User: My target is a bacterial DUF3368 domain-containing protein, and I have a 72-residue minibinder. What is the binding site like?

Target: MADVVCDTTALQYLHQLGLLHLLPALANRVIIPPAVVDELEVGRARGYDVPDPATLDWLEIRRPSGNATLPSTPNLGVGEREVMALALEQPGLIAVLDDGLARETAQRLHLPLTGTLGLLIDAKGAGLVQQVAPLLDRLQALGFRLSARTRVAVLRLAGEEA

Starting binder: MKIDFENLTDEELIEFVEEAVKENMTPEEIERDLRRQAEEDGVSEEEFEAVLEDVLEIFSLKTYRGLFDKLQ

In silico complex, binder last:
């Protein structure tokens, strides 16, 4: 099983879906950088429905060494930058990112990349969820950006096309 | 593969991405090819960016090796 490093957004949506358990079921280690811990703490303090990492004993907090060179991307959050820094430092570490700019940056850096949608497809293939389609409906209701074309592609990959 | 931006169907976009994966294209090559086609067809920058975002998202999903394939 591969190790993953998660951004705040995927943790938020999996938490809101009641599916945080997918991460330790699908991955060997689930890593978050200190910036993601901080972002979750700020979100909880502001009343957002996000997980408290202290309650998740399978999470590993890991600080990037600071040696990785990232391109200048002023619109990336600090959590996203630390996720990508860890992925650059450790061959085979898979970045879990949902923001479009973050995902495009990871692609240009040739980093192994997934997101909330990829995790749901994997969960279906592993028999951890029965259907992806209703989960996509719930994600959209929660504010996850999902185009009609991307929805079709996800359902095809999950074997649920209409 | 030629993209008809004015009448782009979900099937055509997915087929374009599948060909890009088969040809082992990079995200940069995909963007360059789509931008060239958008310019030839006179597509607005806003419309081009929306299509590119979908293409790159789907490309990412199709090139990602699933975590479940590595279970056990």
């Amino acid at each position: 099983m591969a190790d993953v490093v998660c951004d705040t957004t995927a943790l938020q949506y999996l938490h809101q879906l009641g599916l945080l358990h997918l991460l330790p079921a699908l991955a060997n280690r689930v890593i978050i950088p200190p910036a993601v811990v901080d972002e979750l703490e700020v979100g909880r303090a502001r009343g957002y429905d996000v997980p408290d990492p202290a309650t998740l004993d399978w999470l590993e907090i890991r600080r990037p060494s600071g040696n990785a060179t990232l391109p200048s991307t002023p619109n990336l959050g600090v959590g996203e930058r630390e996720v990508m820094a860890l992925a650059l430092e450790q061959p085979g570490l898979i970045a879990v990112l949902d923001d479009g700019l973050a995902r495009e940056t990871a692609q240009r850096l040739h980093l192994p990349l997934t997101g909330t949608l990829g995790l749901l497809i994997d969960a279906k293939g592993a028999g951890l969820v029965q259907q992806v389609a209703p989960l996509l409906d719930r994600l959209q209701a929660l504010g996850f950006r999902l185009s009609a074309r991307t929805r079709v592609a996800v359902l095809r990959l999950a074997g649920e096309e209409a | 593969m030629k993209i008809d931006f004015e009448n782009l169907t979900d099937e055509e976009l997915i087929e374009f991405v599948e060909e890009a994966v088969k040809e082992n294209m990079t995200p940069e090559e995909i963007e360059r090819d789509l931008r060239r086609q958008a310019e030839e067809d006179g597509v607005s920058e806003e419309e081009f960016e929306a299509v590119l975002e979908d293409v790159l998202e789907i490309f990412s999903l199709k090139t990602y090796r699933g975590l479940f394939d590595k279970l056990q």

Advisor: The site combines basic residues (R103, R149, R156), nonpolar ones (P112, L117, V152, A153, L157) and acidic D122. Here, every residue numbered above 72 is the target's, and the others are the binder's. All structures and outcomes are computed rather than measured, with each substitution's effect inferred from how a model rates the predicted interface.

User: What happens with D54R and F59L?

Advisor: In the binder's third helix, D54 hydrogen-bonds to S147 and forms a salt bridge with R149, while F59 grazes Q107. The variant ranks far lower, with no reliable pose. Arginine facing R149 probably turns attraction into repulsion, though F59L may contribute.

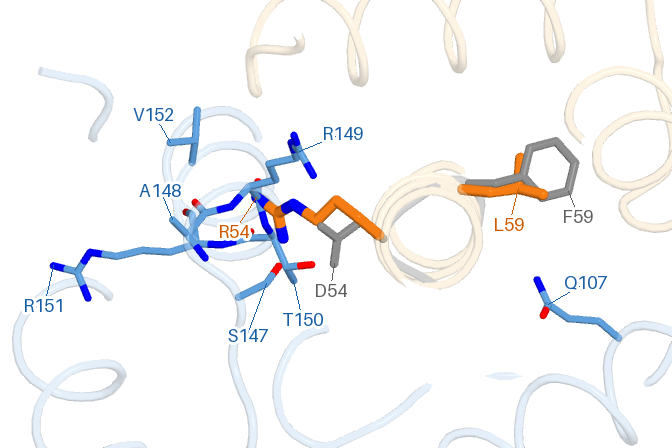
D54R and F59L on the earlier pose near Q107, S147 and R149, with old side chains gray, new ones orange and target residues blue. Here and below, any dashes link polar atoms that lie close in one sampled model; some don't hold up in repeat predictions, and the text doesn't count them.

User: And T63V with F68K?

Advisor: Further along that helix, T63 has no stable partner and F68 rests against D122. This pair is predicted to be helpful and becomes the baseline. The pose shifts, V63 stays unengaged, and K68 forms a salt bridge with D122, plausibly suiting the acid better than a ring does.

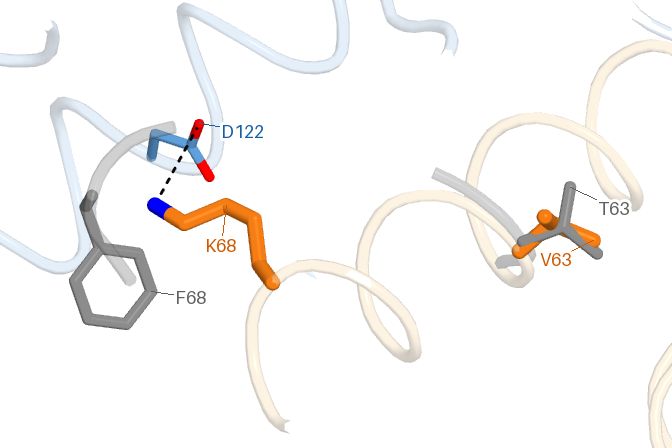
F68K and T63V with D122, the old binder overlaid on the new pose.

User: How about L61K and Y64Q?

Advisor: L61 lies against L117 and L157. Y64 contacts I94, L113, T114 and G118, and hydrogen-bonds to D122. The variant comes out far behind in the prediction and cannot be placed reliably, perhaps because two polar side chains replace nonpolar packing.

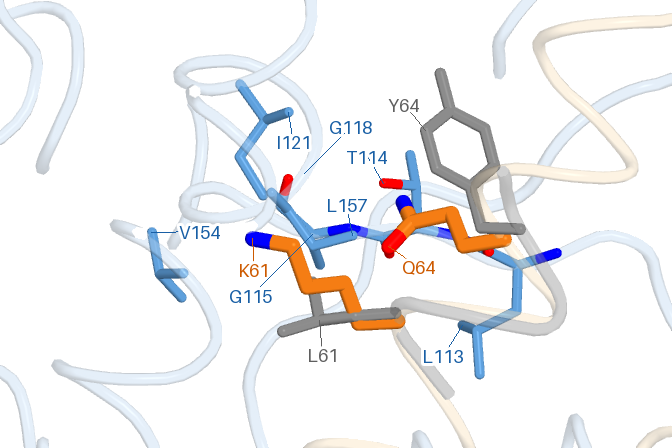
L61K and Y64Q on the earlier pose near L113, T114 and L157.

User: What about E57T with Y64D?

Advisor: E57 pairs with R103 and touches T150, while Y64 spans the patch beside D122. The variant ranks lower. T57 only skims T150, and D64 sits near the like-charged D122, so lost contacts and repulsion may both matter in this setting.

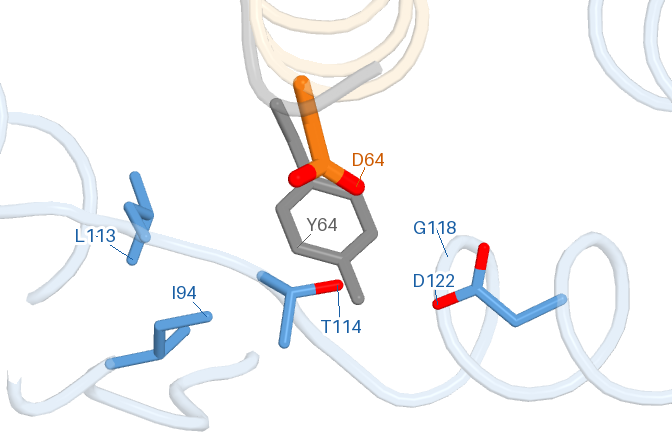
Y64D near I94, T114 and D122.

User: Suppose Y64D comes with E53D instead?

Advisor: E53, also in the third helix, forms a salt bridge with R145. Replacing it along with the tyrosine is predicted to be very harmful. D53 approaches acidic E104, D64 hardly reaches L113, and E57 loses R103, suggesting poorer charge matching and packing.

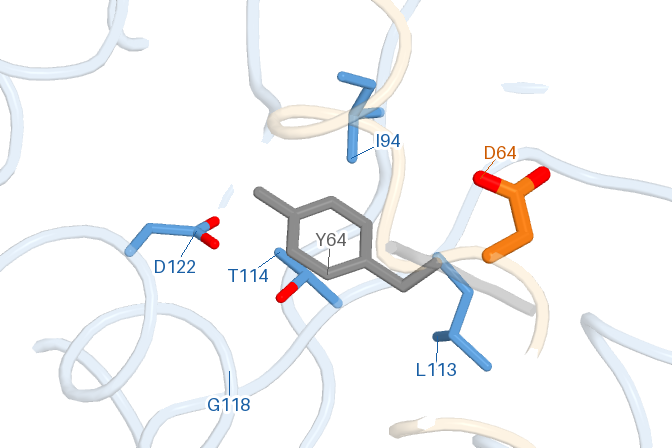
Y64D near L113, T114 and D122.

User: What do I58H, S60L and K62P do?

Advisor: I58 sits against T150 and A153, S60 hydrogen-bonds to R103, and K62 brushes L157. The trio is predicted to diminish binding sharply, and no dependable pose emerges. Proline may disrupt the helix, but its effect isn't isolated.

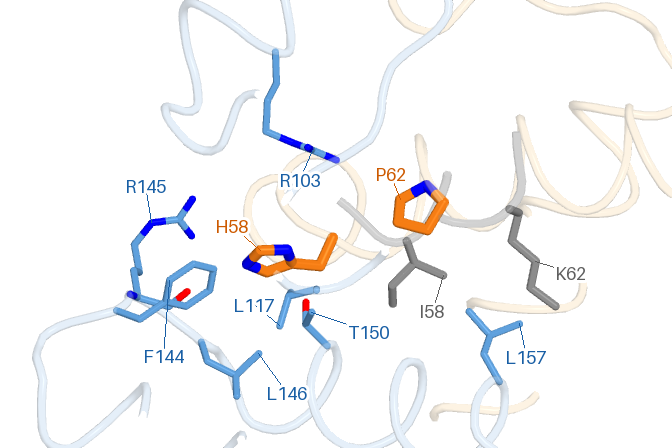
I58H and K62P on the earlier pose near R103, T150 and L157.

User: And E15D with L67R?

Advisor: E15, in the first helix, has no lasting contact, and L67 leans on P112. This variant comes out behind in the prediction. D15 finds no partner, R67 only grazes P112, and Y64 loses L113 and G118, which suggests looser packing along that target loop.

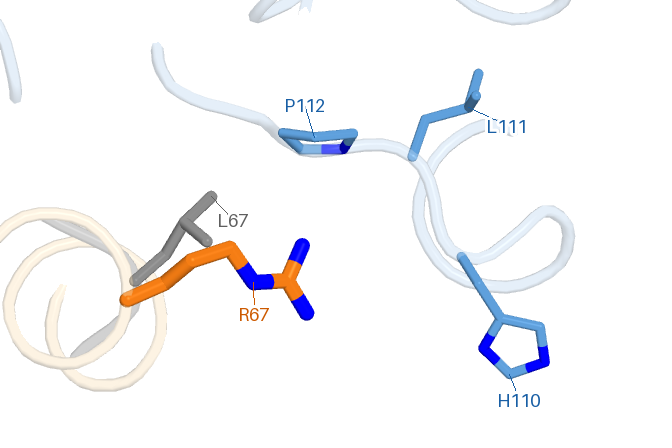
L67R near H110, L111 and P112.

User: How do Y64V and K68N fare?

Advisor: Both old residues engage D122, Y64 by a hydrogen bond and K68 by a salt bridge. The pair is predicted to be harmful. In a shifted pose, V64 just reaches I94 and L113, and N68 skims D122. Shorter reach and lost charge are likely causes.

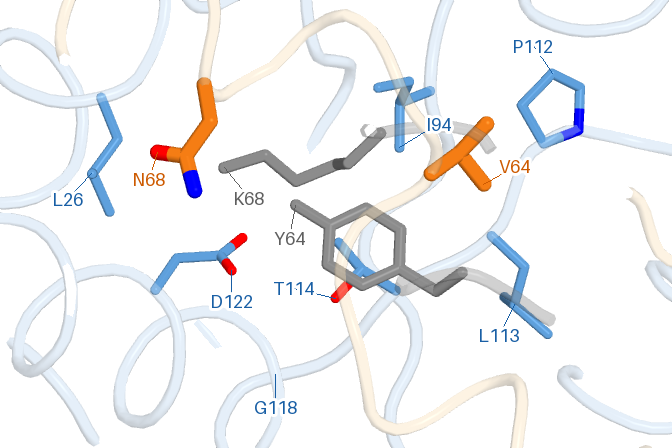
Y64V and K68N near I94, L113 and D122.

User: What about P27T, E28D and I58Y?

Advisor: In the second helix, P27 touches Q107 and E28 pairs with R108; I58 meets T150 and A153. The variant ranks lower. T27 makes little contact, D28 keeps the salt bridge, and Y58 trades T150 for L157. The ring may fit less well than isoleucine.

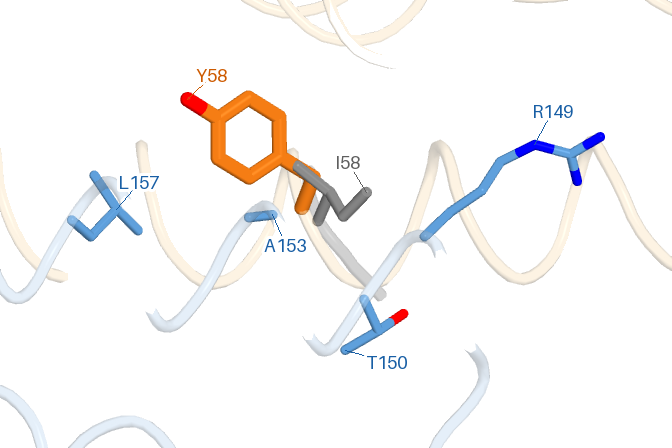
I58Y near T150, A153 and L157.

User: And L8R, L13V and L67V?

Advisor: L8, in a loop, and L13, in the first helix, lightly touch R149, while L67 contacts P112. The prediction puts this variant far behind. The pose shifts and none of the new residues holds a target contact. Losing the leucines might disturb both the interface and the binder's own packing.

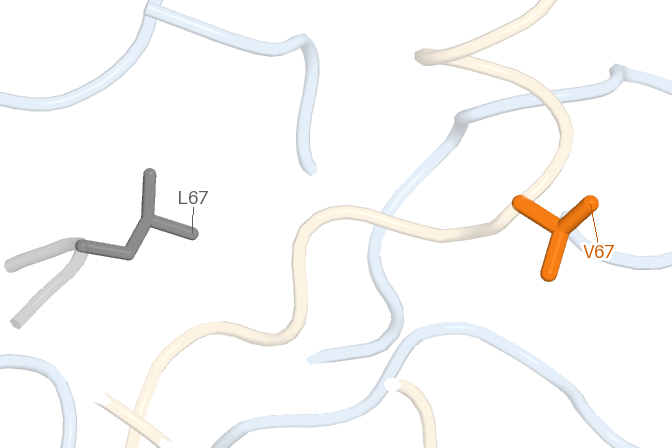
L67V, with the old binder overlaid on the new pose.

User: What happens with K62Y, Y64D and L67R?

Advisor: K62 brushes L157, Y64 covers the patch beside D122, and L67 rests on P112. The combination ranks higher and becomes the baseline. Y62 settles against L157, D64 hydrogen-bonds to T114, and R67 keeps P112 while bonding to L113's backbone, although L61 loosens its contacts. Y64D and L67R both appear in earlier losing variants, so their value seems to depend on their neighbors.

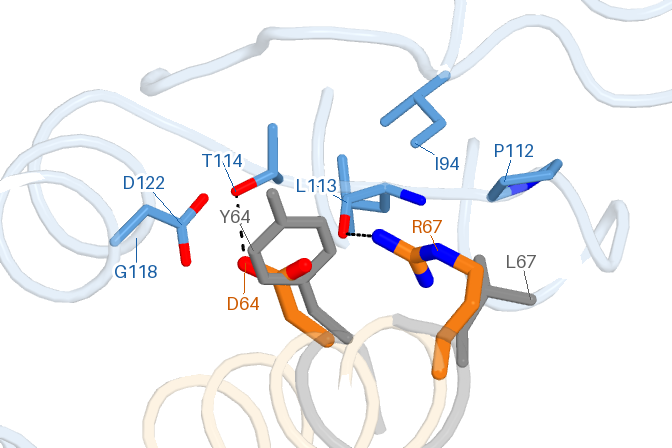
Y64D and L67R near P112, L113 and T114.

User: How about E31R, A50E and R65E?

Advisor: E31, in the second helix, pairs with R108 near acidic E104. In the third, A50 has no stable partner and R65 pairs with D122. The set is predicted to diminish binding. The pose shifts, R31 and E50 are unengaged, and E65 meets I94, P112 and L113's backbone. Lost salt bridges, including E57's, probably outweigh those gains.

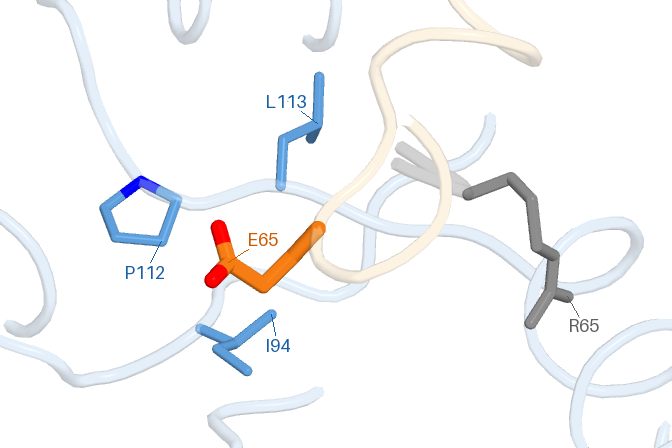
R65E near I94, P112 and L113, with the old binder overlaid on the new pose.

User: And I58E, F59L and L61F?

Advisor: I58 nestles against R149, T150 and A153, F59 grazes Q107, and L61 loosely faces a patch including L117, I121 and V154. The variant ranks far lower, without a trustworthy pose. Burying a charge at 58 or crowding 61 could be responsible.

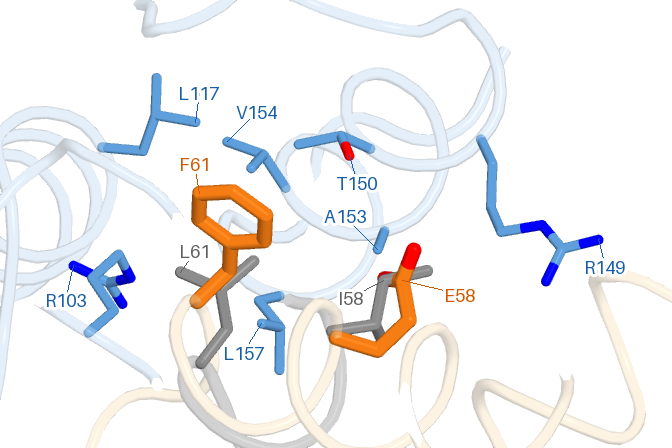
I58E and L61F near L117, T150 and A153.

User: What do L13A, I14V and E15D do?

Advisor: L13 contacts R149, I14 lies against V152, A153 and R156, and E15 is unengaged. This variant comes out ahead in the prediction and becomes the baseline. A13 and V14 keep those contacts, D15 gains a salt bridge with R156, and D10 reaches A148, while the second helix loses contacts. Smaller side chains may let the first helix sit better.

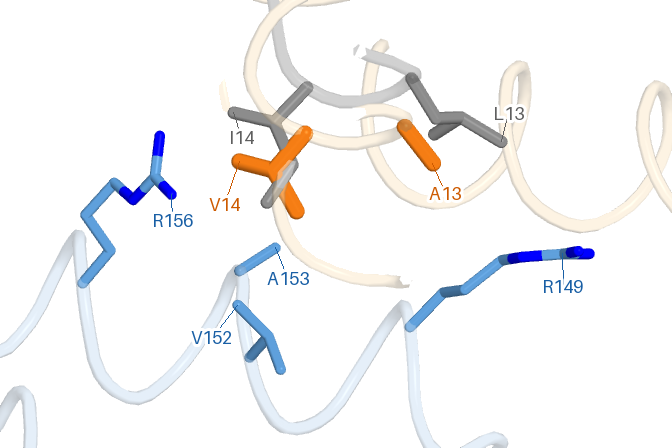
L13A and I14V near R149, V152, A153 and R156.

User: What about V17A, A50E and L61I?

Advisor: V17, in the first helix, has no stable target contact, A50 skims R149, and L61 lightly touches the L117 patch. These substitutions are predicted to be harmful. The new residues make similar contacts, and D10 loses V152 amid gains elsewhere, leaving no clear explanation.

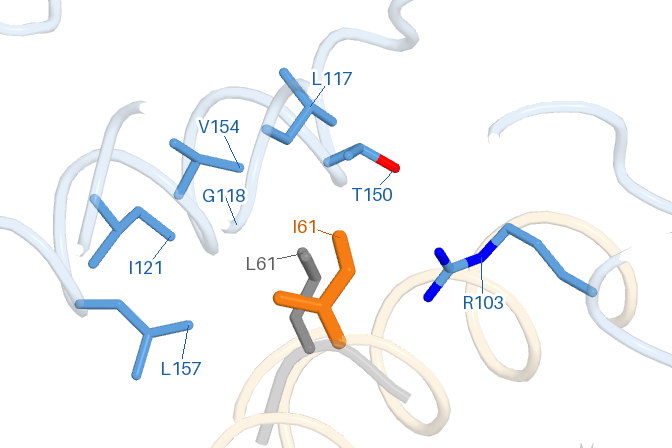
L61I near L117, I121 and V154.

User: And L61I with E11N?

Advisor: E11, in the first helix, brushes V152 and R156, and L61 faces the same patch. The variant ranks lower. N11 hydrogen-bonds to R156, but R67 loses its bond to L113. Isoleucine's branching may suit position 61 poorly, though neither variant isolates it.

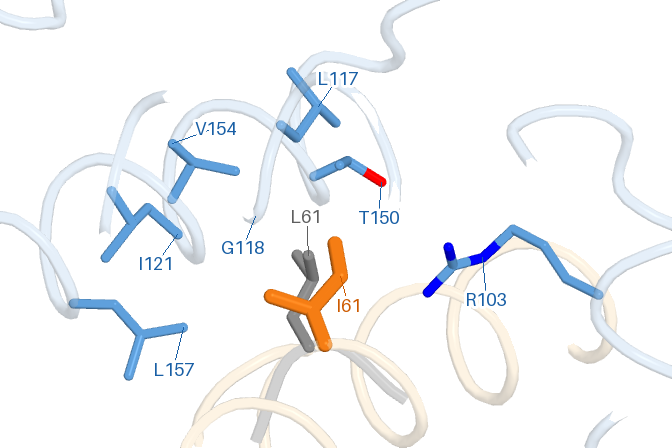
L61I near R103, L117 and L157.

User: How do D15F, E18N and K68T fare?

Advisor: D15 and E18 form salt bridges with R156, while K68 engages D122 and T114. Together the substitutions are predicted to diminish binding greatly. None of the replacements holds a contact, and V14 loses V152 and R156. Removing charge pairs from both helices is the likely cost.

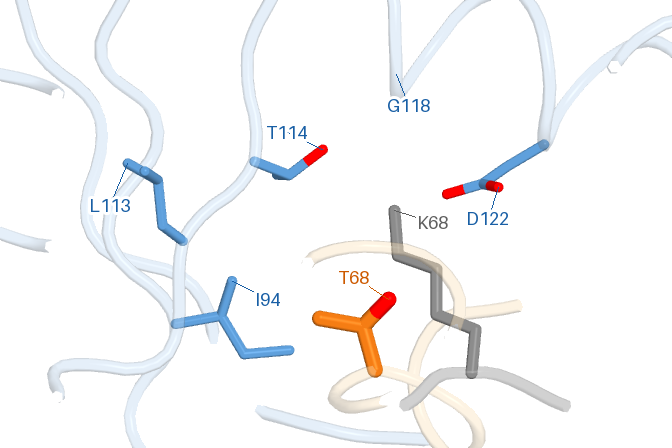
K68T near T114 and D122.

User: What about A13L, V51I and R65K?

Advisor: A13 touches R149; in the third helix, V51 grazes it and R65 rests on L157. The set is predicted to be harmless, ranking about level, so the baseline stays. L13 and I51 keep similar contacts, and K65 adds I121. These positions seem to tolerate such changes, and alanine at 13 appears unnecessary.

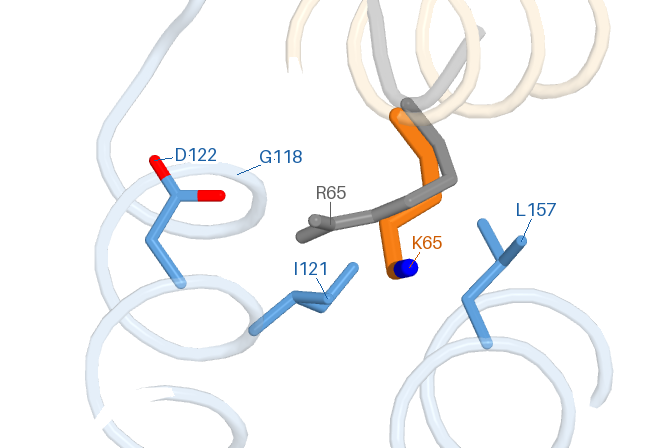
R65K near I121, D122 and L157.

User: Which design is best overall?

Advisor: The one carrying L13A, I14V, E15D, K62Y, T63V, Y64D, L67R and F68K ranks far higher than the start, with a confidently predicted interface.

Final binder: MKIDFENLTDEEAVDFVEEAVKENMTPEEIERDLRRQAEEDGVSEEEFEAVLEDVLEIFSLYVDRGRKDKLQ

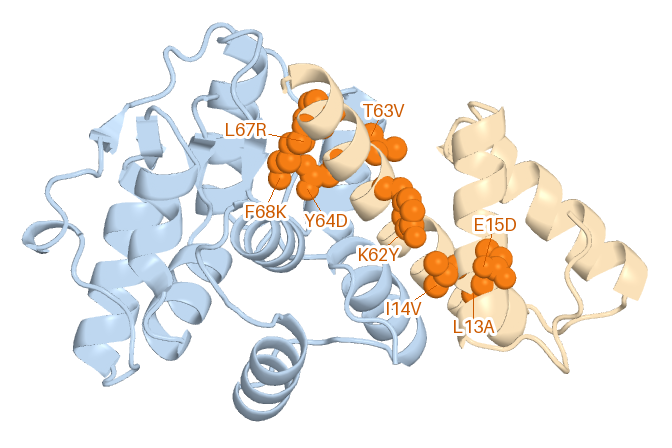
The final complex, with the target pale blue, the binder pale orange and substituted side chains as orange spheres.

User: What does this target want from a binder?

Advisor: The predictions favor complementary charges around nonpolar packing. Binder acids D10 and D54 face target R149, D15 and E18 face R156, and basic K68 meets D122. Aliphatic V14 and I58 cover the target helix around A153, with leucine retained at 61 and Y62 against L157. Hydrogen bonds join E57 to T150, S60 to R103, D64 to T114 and R67 to L113's backbone, though D64 and R67 come out ahead only together and alongside Y62.

The predictions disfavor variants that reverse the charge at 54 or 65, remove the salt bridges to R156 and D122, put polar or aromatic residues at 58, replace L61, or introduce proline into the third helix. Because the substitutions come in groups, these preferences are firmer for combinations than for single residues.